The target is a monooxygenase from Mycobacteriaceae, possibly a single domain of it: MSIHADRAATVGVVLMKSEEAQAVVEYCRDCDPSITVTDCGTYFLLQSTGDIRIPLPEVAEYLGKPLGLSRFLVVMSTYYGRVQTTDDEFVVTPEVTQFEGVQGAPAR

The starting binder is a nanobody, numbered sequentially along its chain: QVQLQESGGGLVQAGGSLRLSCAASGRFFRPYGMGWYRQAPGKERELVATIRLRGRTKYADSVRGRFTIARDNAKNTVYLQMNSLNPEDTAVYYCNAVQLRLGSTDEEEYWGQGTQVTVSS

Predicted complex (target, then binder):
């Protein structure tokens, strides 16, 4: 039995469908194929076994206008993983994994 | 609806140059791929060049080294600089754009109406 959950989806980001979310999806398809994007009807689900890094100035090129962190956060409805942000980048990283009787779970 | 408008075609002597432009317009249109195709009388439409939003290009062998594709992402406009033209380049040139269907991961293609390029010998 695995000591921790399968590493197949250690981080995730949920984006409500919008022009901003579509720009993020286009960015991922074109520039960061390590991020899996799933169309879930009313939202997009982004997933990765490593970090999800969303560089807002680069996404803004796909959007055709500036994209700031505060606007991105309005579109992002939830996540799982450890969030770190700067003025220019939204990042979700995996939780620290423990061993030997570990019952750790991702931060929530 | 999305509209693609080509311009810059015309008549030119062999060895000459032309620059084609294609501007994309429409509600929330942000193509991540744009390009040029051409169709000579009696022939199938063929790829000339494509460019992705972040600059990755592809060229047909017949135009490599003579044609250069570029895009202005702020204007959703793609350009084709055509140098060292020869009569075999005579064709209708069509602008193409690819984006995701709104609210989906499915791709859609869009085409302009074409601009005539005629190269006289």
């Amino acid at each position: 039995m695995s000591i921790h959950a399968d590493r197949a989806a250690t981080v995730g980001v949920v984006l409500m469908k919008s022009e901003e979310a579509q720009a993020v999806v286009e960015y991922c398809r074109d520039c960061d194929p390590s991020i899996t994007v799933t169309d879930c009807g009313t939202y997009f689900l982004l997933q990765s076994t490593g970090d999800i890094r969303i560089p807002l100035p680069e996404v803004a090129e796909y959007l055709g206008k500036p994209l700031g962190l505060s606007r991105f956060l309005v579109v992002m409805s939830t996540y799982y993983g450890r969030v770190q942000t700067t003025d220019d980048e939204f990042v979700v990283t995996p939780e620290v994994t423990q061993f030997e009787g570990v019952q750790g779970a991702p931060a929530r | 609806q999305v509209q693609l408008q080509e311009s810059g075609g015309g008549l030119v002597q062999a060895g000459g140059s032309l620059r084609l432009s294609c501007a994309a317009s429409g509600r929330f249109f942000r193509p991540y791929g744009m390009g040029w195709y051409r169709q000579a009388p009696g022939k199938e439409r063929e790829l000339v060049a494509t460019i992705r939003l972040r600059g990755r290009t592809k060229y047909a062998d017949s135009v490599r080294g003579r044609f250069t594709i570029a895009r202005d992402n702020a204007k959703n406009t793609v350009y084709l600089q055509m140098n060292s033209l020869n009569p075999e380049d005579t064709a209708v040139y069509y602008c193409n754009a690819v984006q995701l269907r709104l609210g989906s991961t499915d791709e859609e293609e869009y085409w302009g109406q074409g601009t005539q390029v005629t190269v006289s010998s």

All structures and binding effects here are computed estimates that await experimental confirmation.

The first candidate carries Arg54Ile + Leu100Tyr, in CDR2 and CDR3. Its parent, the best design so far, is the starting nanobody, which cannot be placed reliably on the target, so neither old residue has known partners. Given these swaps, the model would expect diminished binding. The candidate cannot be placed either, leaving no contacts to explain the loss.

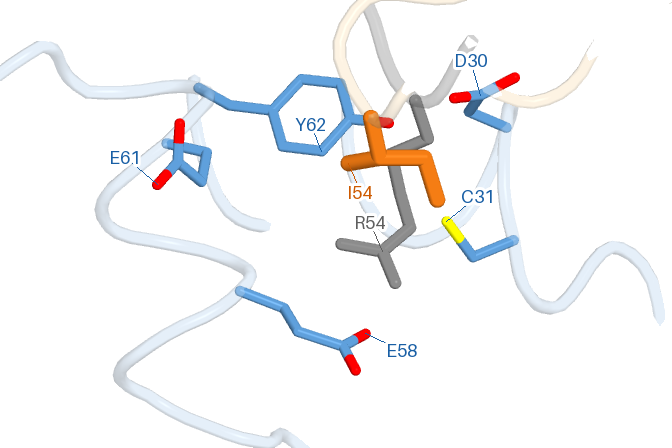
Arg54Ile near target Asp30, Glu58, Glu61 and Tyr62, with old side chains gray, new ones orange and target residues blue. Here and below, any dashes link polar atoms that lie close in one sampled model; only those that persist from model to model count as bonds in the text.

Tyr32Asn + Leu53Ile + Arg54Thr removes an aromatic ring from CDR1 and a positive charge from CDR2, again at positions without assigned contacts. The predicted binding is weakened relative to the parent. The binding mode stays uncertain, and no single swap can be blamed.

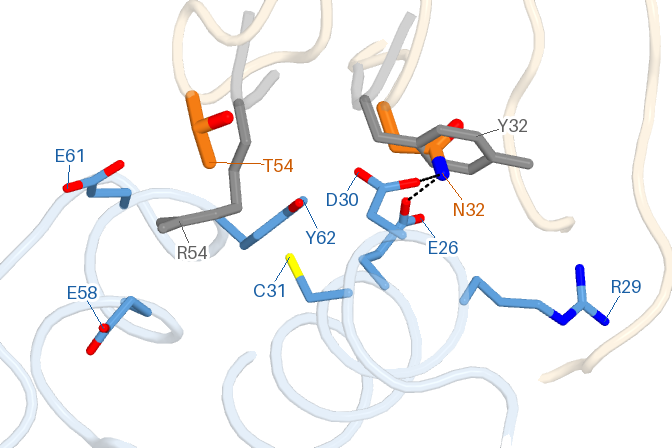
Arg54Thr and Tyr32Asn with target Glu26, Arg29, Asp30, Glu58 and Tyr62.

Tyr32Asp + Leu53Val + Glu107Tyr alters all three loops of the unplaced parent. The bottom line is poorer predicted binding, still without a dependable structure. Both losing candidates that change binder Tyr32 make it small and polar, a tentative hint that its ring is useful.

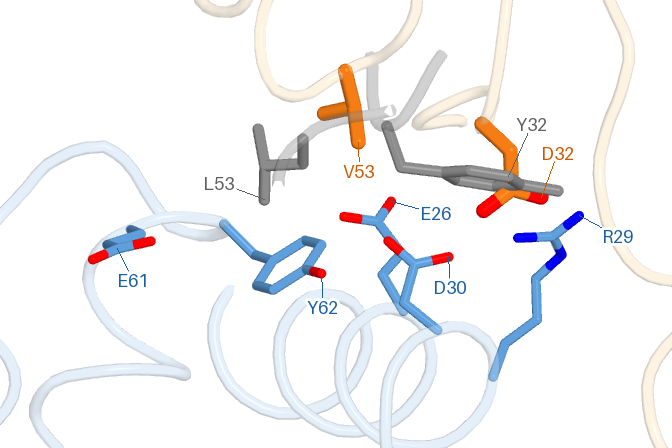
Tyr32Asp and Leu53Val with target Glu26, Arg29, Asp30, Glu61 and Tyr62.

Leu53Val + Leu100Ile + Arg101Gly reshapes two hydrophobic side chains and removes a CDR3 arginine, none with established partners. Computed binding is essentially unaltered, and the parent stays. A tie between two uncertain complexes says little about what these positions tolerate.

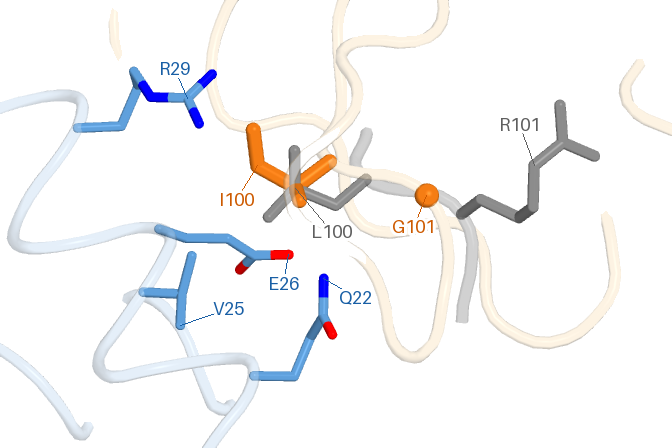
Leu100Ile and Arg101Gly with target Gln22, Val25, Glu26 and Arg29.

Arg52Tyr + Gly103Asp + Ser104Glu takes a positive charge from CDR2 and adds two acids to CDR3, where the parent's contacts are likewise unknown. Given this set, the model would expect weaker binding. The target is rich in acidic residues, so repulsion is plausible, but no trustworthy pose supports the idea.

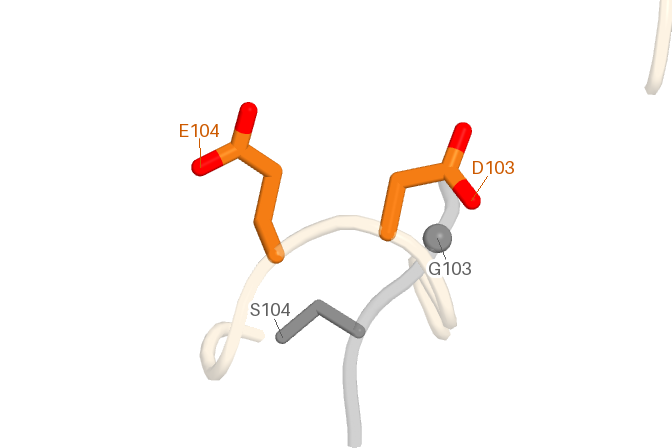
Gly103Asp and Ser104Glu, with the old binder laid onto the new pose and no target residue close enough to draw.

Phe29Arg + Tyr32Phe + Leu53Ile adds a charge and removes a hydroxyl in CDR1, and reshapes a CDR2 leucine, all without known partners. The prediction is greatly improved binding, and this candidate becomes the parent.

A defined interface now appears. Binder Arg29 forms a salt bridge with Glu26 on a target helix, binder Phe32 lies against Arg29 and Asp30 of that helix, and binder Ile53 meets Tyr62 on another. Charge pairing beside hydrophobic packing probably settles the orientation. Credit belongs to the set, although Leu53Ile was not enough in its earlier company.

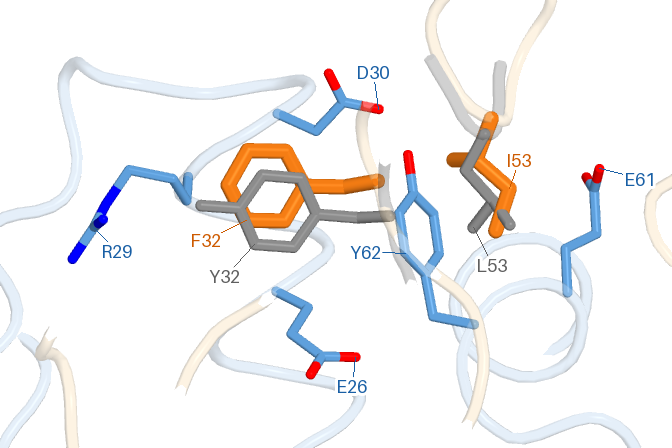
Tyr32Phe and Leu53Ile with target Glu26, Arg29, Asp30, Glu61 and Tyr62.

Ile53Ser + Arg56Ile changes the CDR2 residue resting on target Tyr62 and an arginine that only grazes target Asp30. The predicted result is poorer binding. Ser53 hydrogen-bonds to Asp30 and Tyr62, while Ile56 finds no lasting partner. Binder Arg29 and Arg30 gain contacts, but Arg52 and Arg54 lose their packing against the target. The new polar bonds apparently do not repay the looser fit of CDR2.

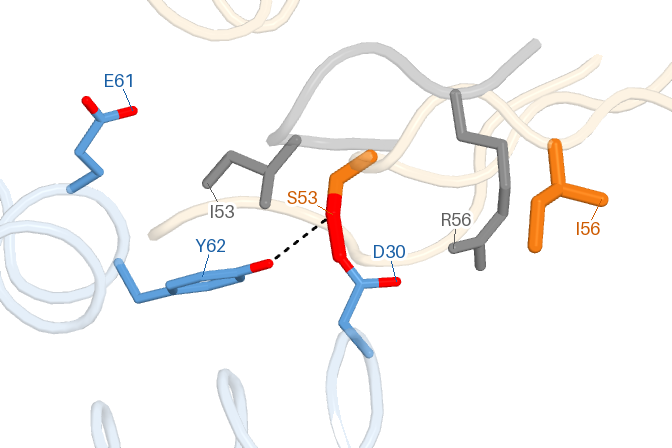
Ile53Ser and Arg56Ile with target Asp30, Glu61 and Tyr62.

Phe32Trp + Arg52Thr + Leu100Arg replaces three residues facing one target helix: Phe32 against its Arg29 and Asp30, Arg52 salt-bridged to Asp30, and Leu100 against Val25 and Glu26. Computed binding is far weaker, and the pose becomes uncertain. A bulkier ring, a missing salt bridge or a charge beside a hydrophobic valine could each be responsible.

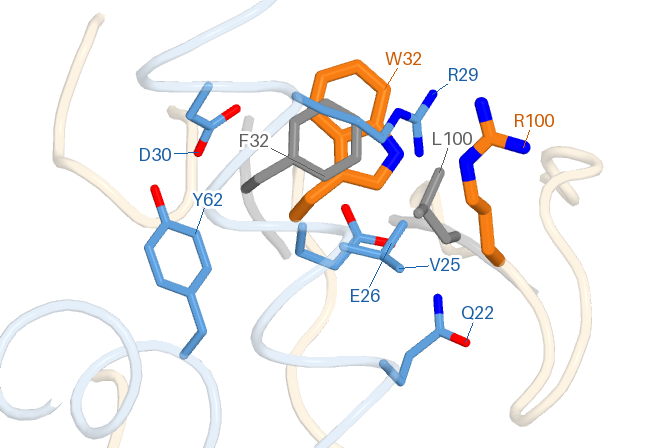
Leu100Arg and Phe32Trp with target Gln22, Val25, Glu26, Arg29, Asp30 and Tyr62.

Leu102Met + Gly103Ile + Thr105Ile falls within CDR3. In the parent, Leu102 leans on target Gln22, and the Gly103 backbone hydrogen-bonds to target Lys17 and Gln22. Thr105 bonds through its backbone to target Arg29 and touches Val37 and Phe44 on the target's strands. Given these swaps, the model would expect much diminished binding. No reliable placement survives, perhaps because a branched residue in place of glycine restricts the loop's shape.

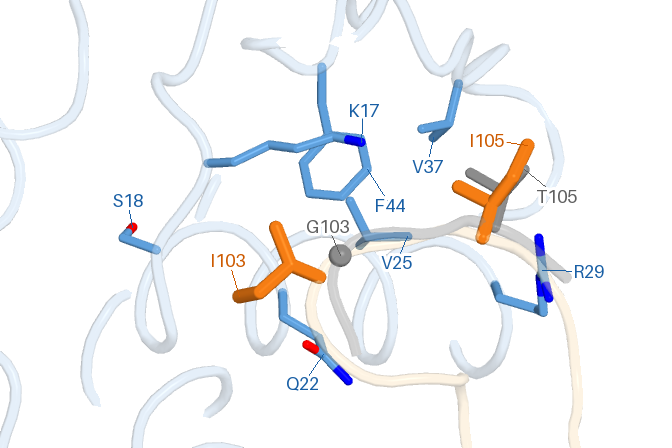
Thr105Ile and Gly103Ile with target Lys17, Gln22, Arg29, Val37 and Phe44.

Gly103Tyr + Ser104Ile enlarges two small residues whose backbones bond to target Gln22 and, for Gly103, Lys17. Binding is predicted to be greatly weakened relative to the parent. Tyr103 keeps both bonds and adds packing against Lys17 and Ser18, but Ile104 loses its bond and merely brushes the surface. Binder Phe32 gains target Glu26, while Leu100 leaves Val25, Leu102 leaves Gln22 and Arg52 loses its salt bridge. The added bulk seems to disturb contacts well beyond the swapped pair.

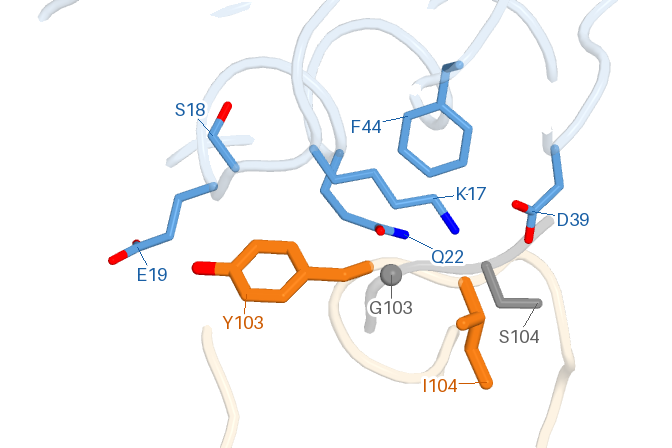
Gly103Tyr and Ser104Ile with target Lys17, Ser18, Gln22, Asp39 and Phe44.

Ile53Leu + Leu100Ala + Thr105Val alters the residues touching target Tyr62, Val25 and Glu26, and Val37 and Phe44, respectively. The bottom line is much poorer predicted binding, with no dependable structure. Alanine probably cannot span the gap that leucine filled at binder position 100, although the return to Leu53 or the loss of the threonine hydroxyl may also contribute.

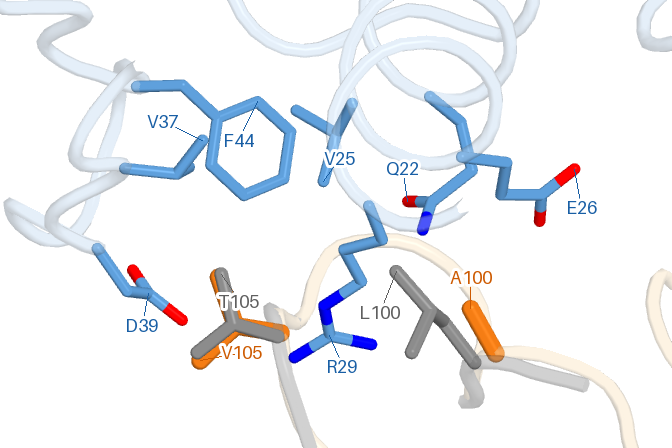
Thr105Val and Leu100Ala with target Val25, Glu26, Arg29, Val37 and Phe44.

Arg29Gly + Arg52Pro + Ser104Thr removes the binder arginines paired with target Glu26 and Asp30, and enlarges the serine bonded to target Gln22. Computed binding is weaker. Gly29 only skims target Leu63 and Pro52 only skims Asp30, whereas Thr104 keeps the backbone bond. Binder Arg30 takes over Glu26, Pro31 and Ile53 gain packing, and Phe32 and Thr105 lose some. This rearrangement appears to compensate only partly for the missing arginines.

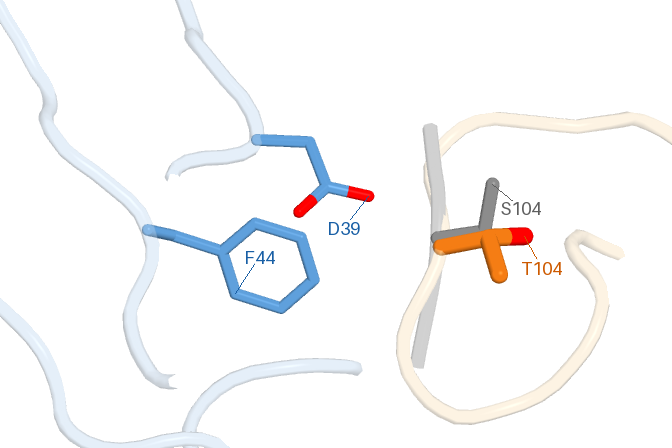
Ser104Thr with target Asp39 and Phe44.

Arg54His + Thr105Leu + Glu109Asp replaces an arginine that lies against target Tyr62 and forms salt bridges with Glu58 and Glu61, the threonine over target Val37 and Phe44, and a CDR3 glutamate with no steady partner. Given this combination, the model would expect improved binding, and the candidate becomes the parent.

His54 hydrogen-bonds to target Asp30 and rests against Cys31. Leu105 keeps the backbone bond to target Arg29 and extends its packing to Asp39, while Asp109 stays free. Binder Arg30 now pairs with Glu61, Arg29 reaches Gln22, Phe32 shifts toward Glu26 and Leu100 leaves Val25. Better coverage of the strands and a substitute partner for Glu61 may outweigh the lost salt bridges, though no swap is tested alone.

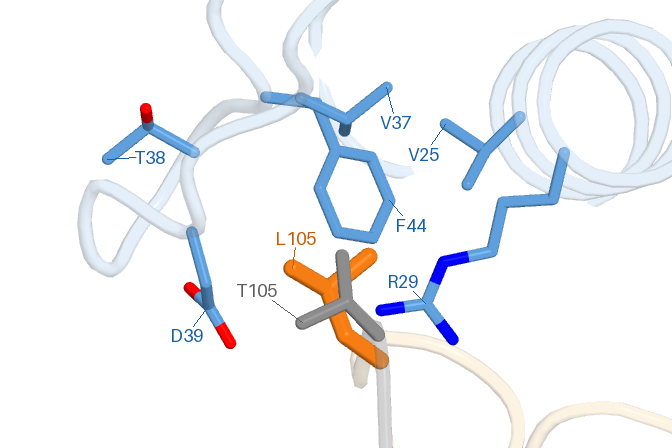
Thr105Leu with target Val25, Arg29, Val37, Asp39 and Phe44.

Arg52Asn + Leu100Ser + Arg101Asn makes three positions neutral and polar. Binder Arg52 pairs with target Asp30, Leu100 lies against target Glu26 and Arg29, and the Arg101 backbone bonds to target Gln22. The predicted binding is weakened relative to the parent. Asn101 preserves its bond and Ser100 hydrogen-bonds to Gln22 and Glu26, but Asn52 hardly reaches Asp30. Small polar groups again seem a poor exchange for a salt bridge and hydrophobic bulk.

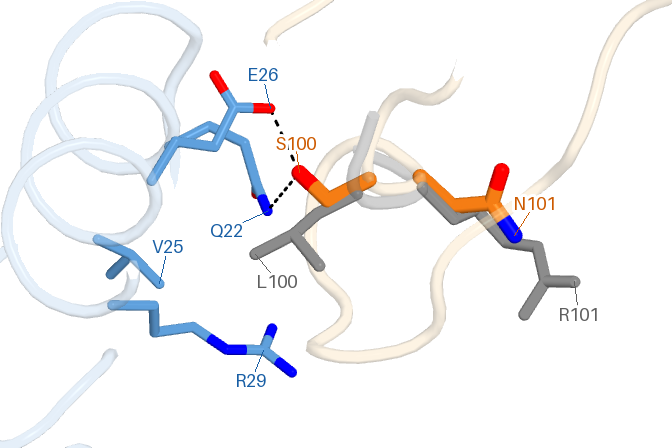
Leu100Ser and Arg101Asn with target Gln22, Val25, Glu26 and Arg29.

Phe28Gly + Glu107Asp removes a CDR1 ring with no stable target contact and shortens a CDR3 acid that only brushes target Arg29. The predicted result is improved binding, and both swaps pass into the new parent. Asp107 forms a salt bridge with that arginine, Gly28 lightly touches target Glu19 and Leu63, and binder Leu100 gains packing against Gln22 and Val25. The shorter acid probably positions its charge better, and glycine may let CDR1 settle, but their shares cannot be separated.

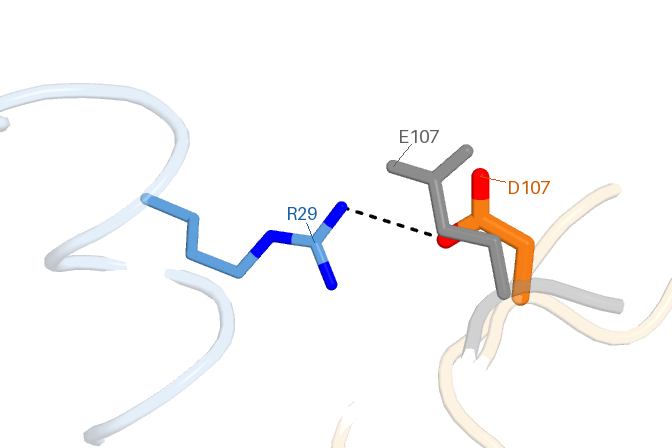
Glu107Asp with target Arg29.

Arg29Ser + Arg101Tyr + Leu105Gln changes a binder arginine that now bridges target Glu19 and Glu26 while lying along Gln22, Ala23 and Leu63. It also replaces Arg101, only lightly in contact with Gln22, and the leucine covering target Val37, Asp39 and Phe44. Computed binding is far weaker, and the complex is no longer well defined. Serine lacks arginine's reach and charge, and glutamine brings a polar group to a largely hydrophobic patch, so either could be costly.

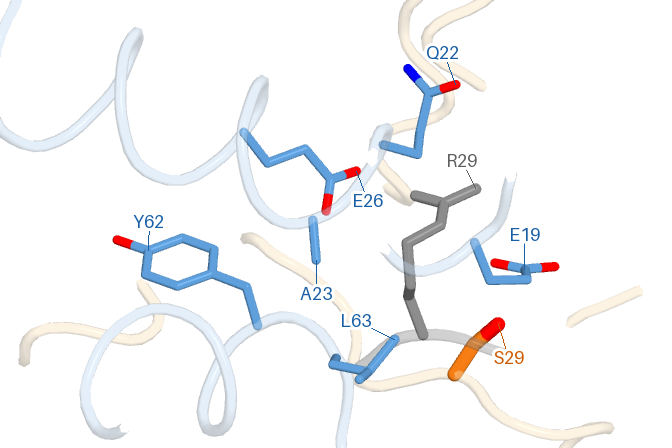
Arg29Ser, laid onto the earlier design's pose, with target Glu19, Gln22, Ala23, Glu26 and Leu63.

His54Gly + Gln99Arg + Leu105Ile removes a histidine that now touches target Cys31 and hydrogen-bonds to Tyr62, replaces a CDR3 glutamine grazing target Glu26, and reshapes the leucine on the strands. Given these swaps, the model would expect much diminished binding. Gly54 just skims Asp30 and Cys31, and neither Arg99 nor Ile105 holds a steady contact. Both sides of the interface seem to loosen, and even a leucine isomer does not keep the strand contacts in this company.

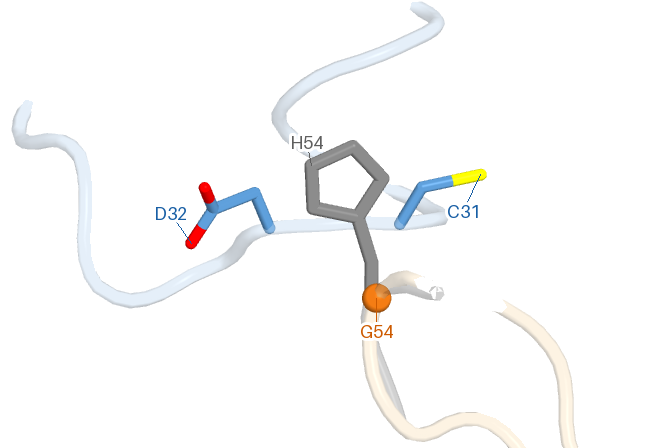
His54Gly, with the old binder laid onto the new pose, beside target Cys31 and Asp32.

Arg29Pro + Ile53Val + Asp107Ile replaces the binder residues that engage target Glu19 and Glu26, Glu61 and Tyr62, and Arg29, respectively. The prediction is greatly weakened binding relative to the parent, without a credible pose. Losing charge pairs of both signs is a likely cause, and proline may also distort CDR1.

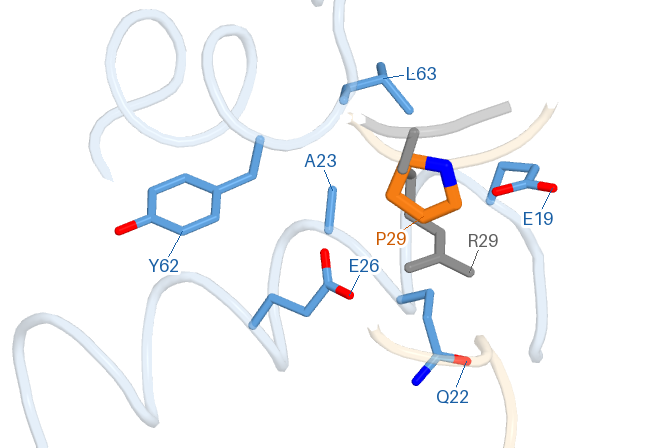
Arg29Pro, laid onto the earlier design's pose, with target Glu19, Gln22, Ala23, Glu26 and Leu63.

Leu100Asn + Arg101Gly + Leu105Phe changes the leucine spanning target Gln22, Val25, Glu26 and Arg29, its lightly engaged neighbor, and the leucine on the strands. The bottom line is much poorer predicted binding. Phe105 spreads to target Val25 and Thr38 but loses the backbone bond to Arg29. Asn100 retains only Gln22, Gly101 still skims it, and binder Leu102 loses its packing there. Wider coverage of the strands apparently cannot make up for a slacker hold on the helix.

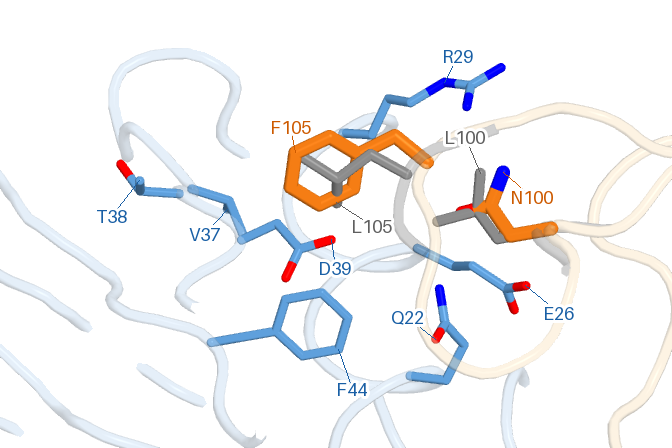
Leu105Phe and Leu100Asn with target Gln22, Glu26, Arg29, Val37, Asp39 and Phe44.

The best design overall carries Phe28Gly + Phe29Arg + Tyr32Phe + Leu53Ile + Arg54His + Thr105Leu + Glu107Asp + Glu109Asp. It has a confidently modelled interface and is predicted to bind far better than the starting nanobody.

Its sequence is: QVQLQESGGGLVQAGGSLRLSCAASGRGRRPFGMGWYRQAPGKERELVATIRIHGRTKYADSVRGRFTIARDNAKNTVYLQMNSLNPEDTAVYYCNAVQLRLGSLDDEDYWGQGTQVTVSS

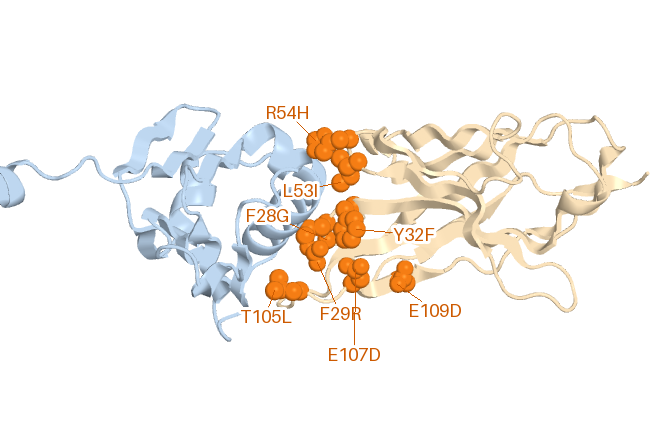
The whole final complex, with the target pale blue, the binder pale orange and side chains that differ from the start as orange spheres.

The predictions favor a binder that matches the charges on the target's helices. Arginines at binder positions 29, 30 and 52 meet target Glu19 and Glu26, Glu61, and Asp30, respectively, while a short acid at binder position 107 meets target Arg29. Around target Tyr62, they favor an aromatic Phe32, a hydrophobic Ile53 and a compact, hydrogen-bonding His54.

In CDR3, the preference is for leucines at 100 and 102 against the helix bearing target Gln22, and at 105 over target Val37 and Phe44. Between them, small residues at 103 and 104 offer backbone hydrogen bonds to target Lys17 and Gln22. Because the swaps always come in groups, these preferences are inferences from combinations. The predictions argue against removing the paired charges, trading hydrophobic packing for small polar groups, crowding positions 103 and 104, or assuming that any hydrophobic side chain can stand in for leucine.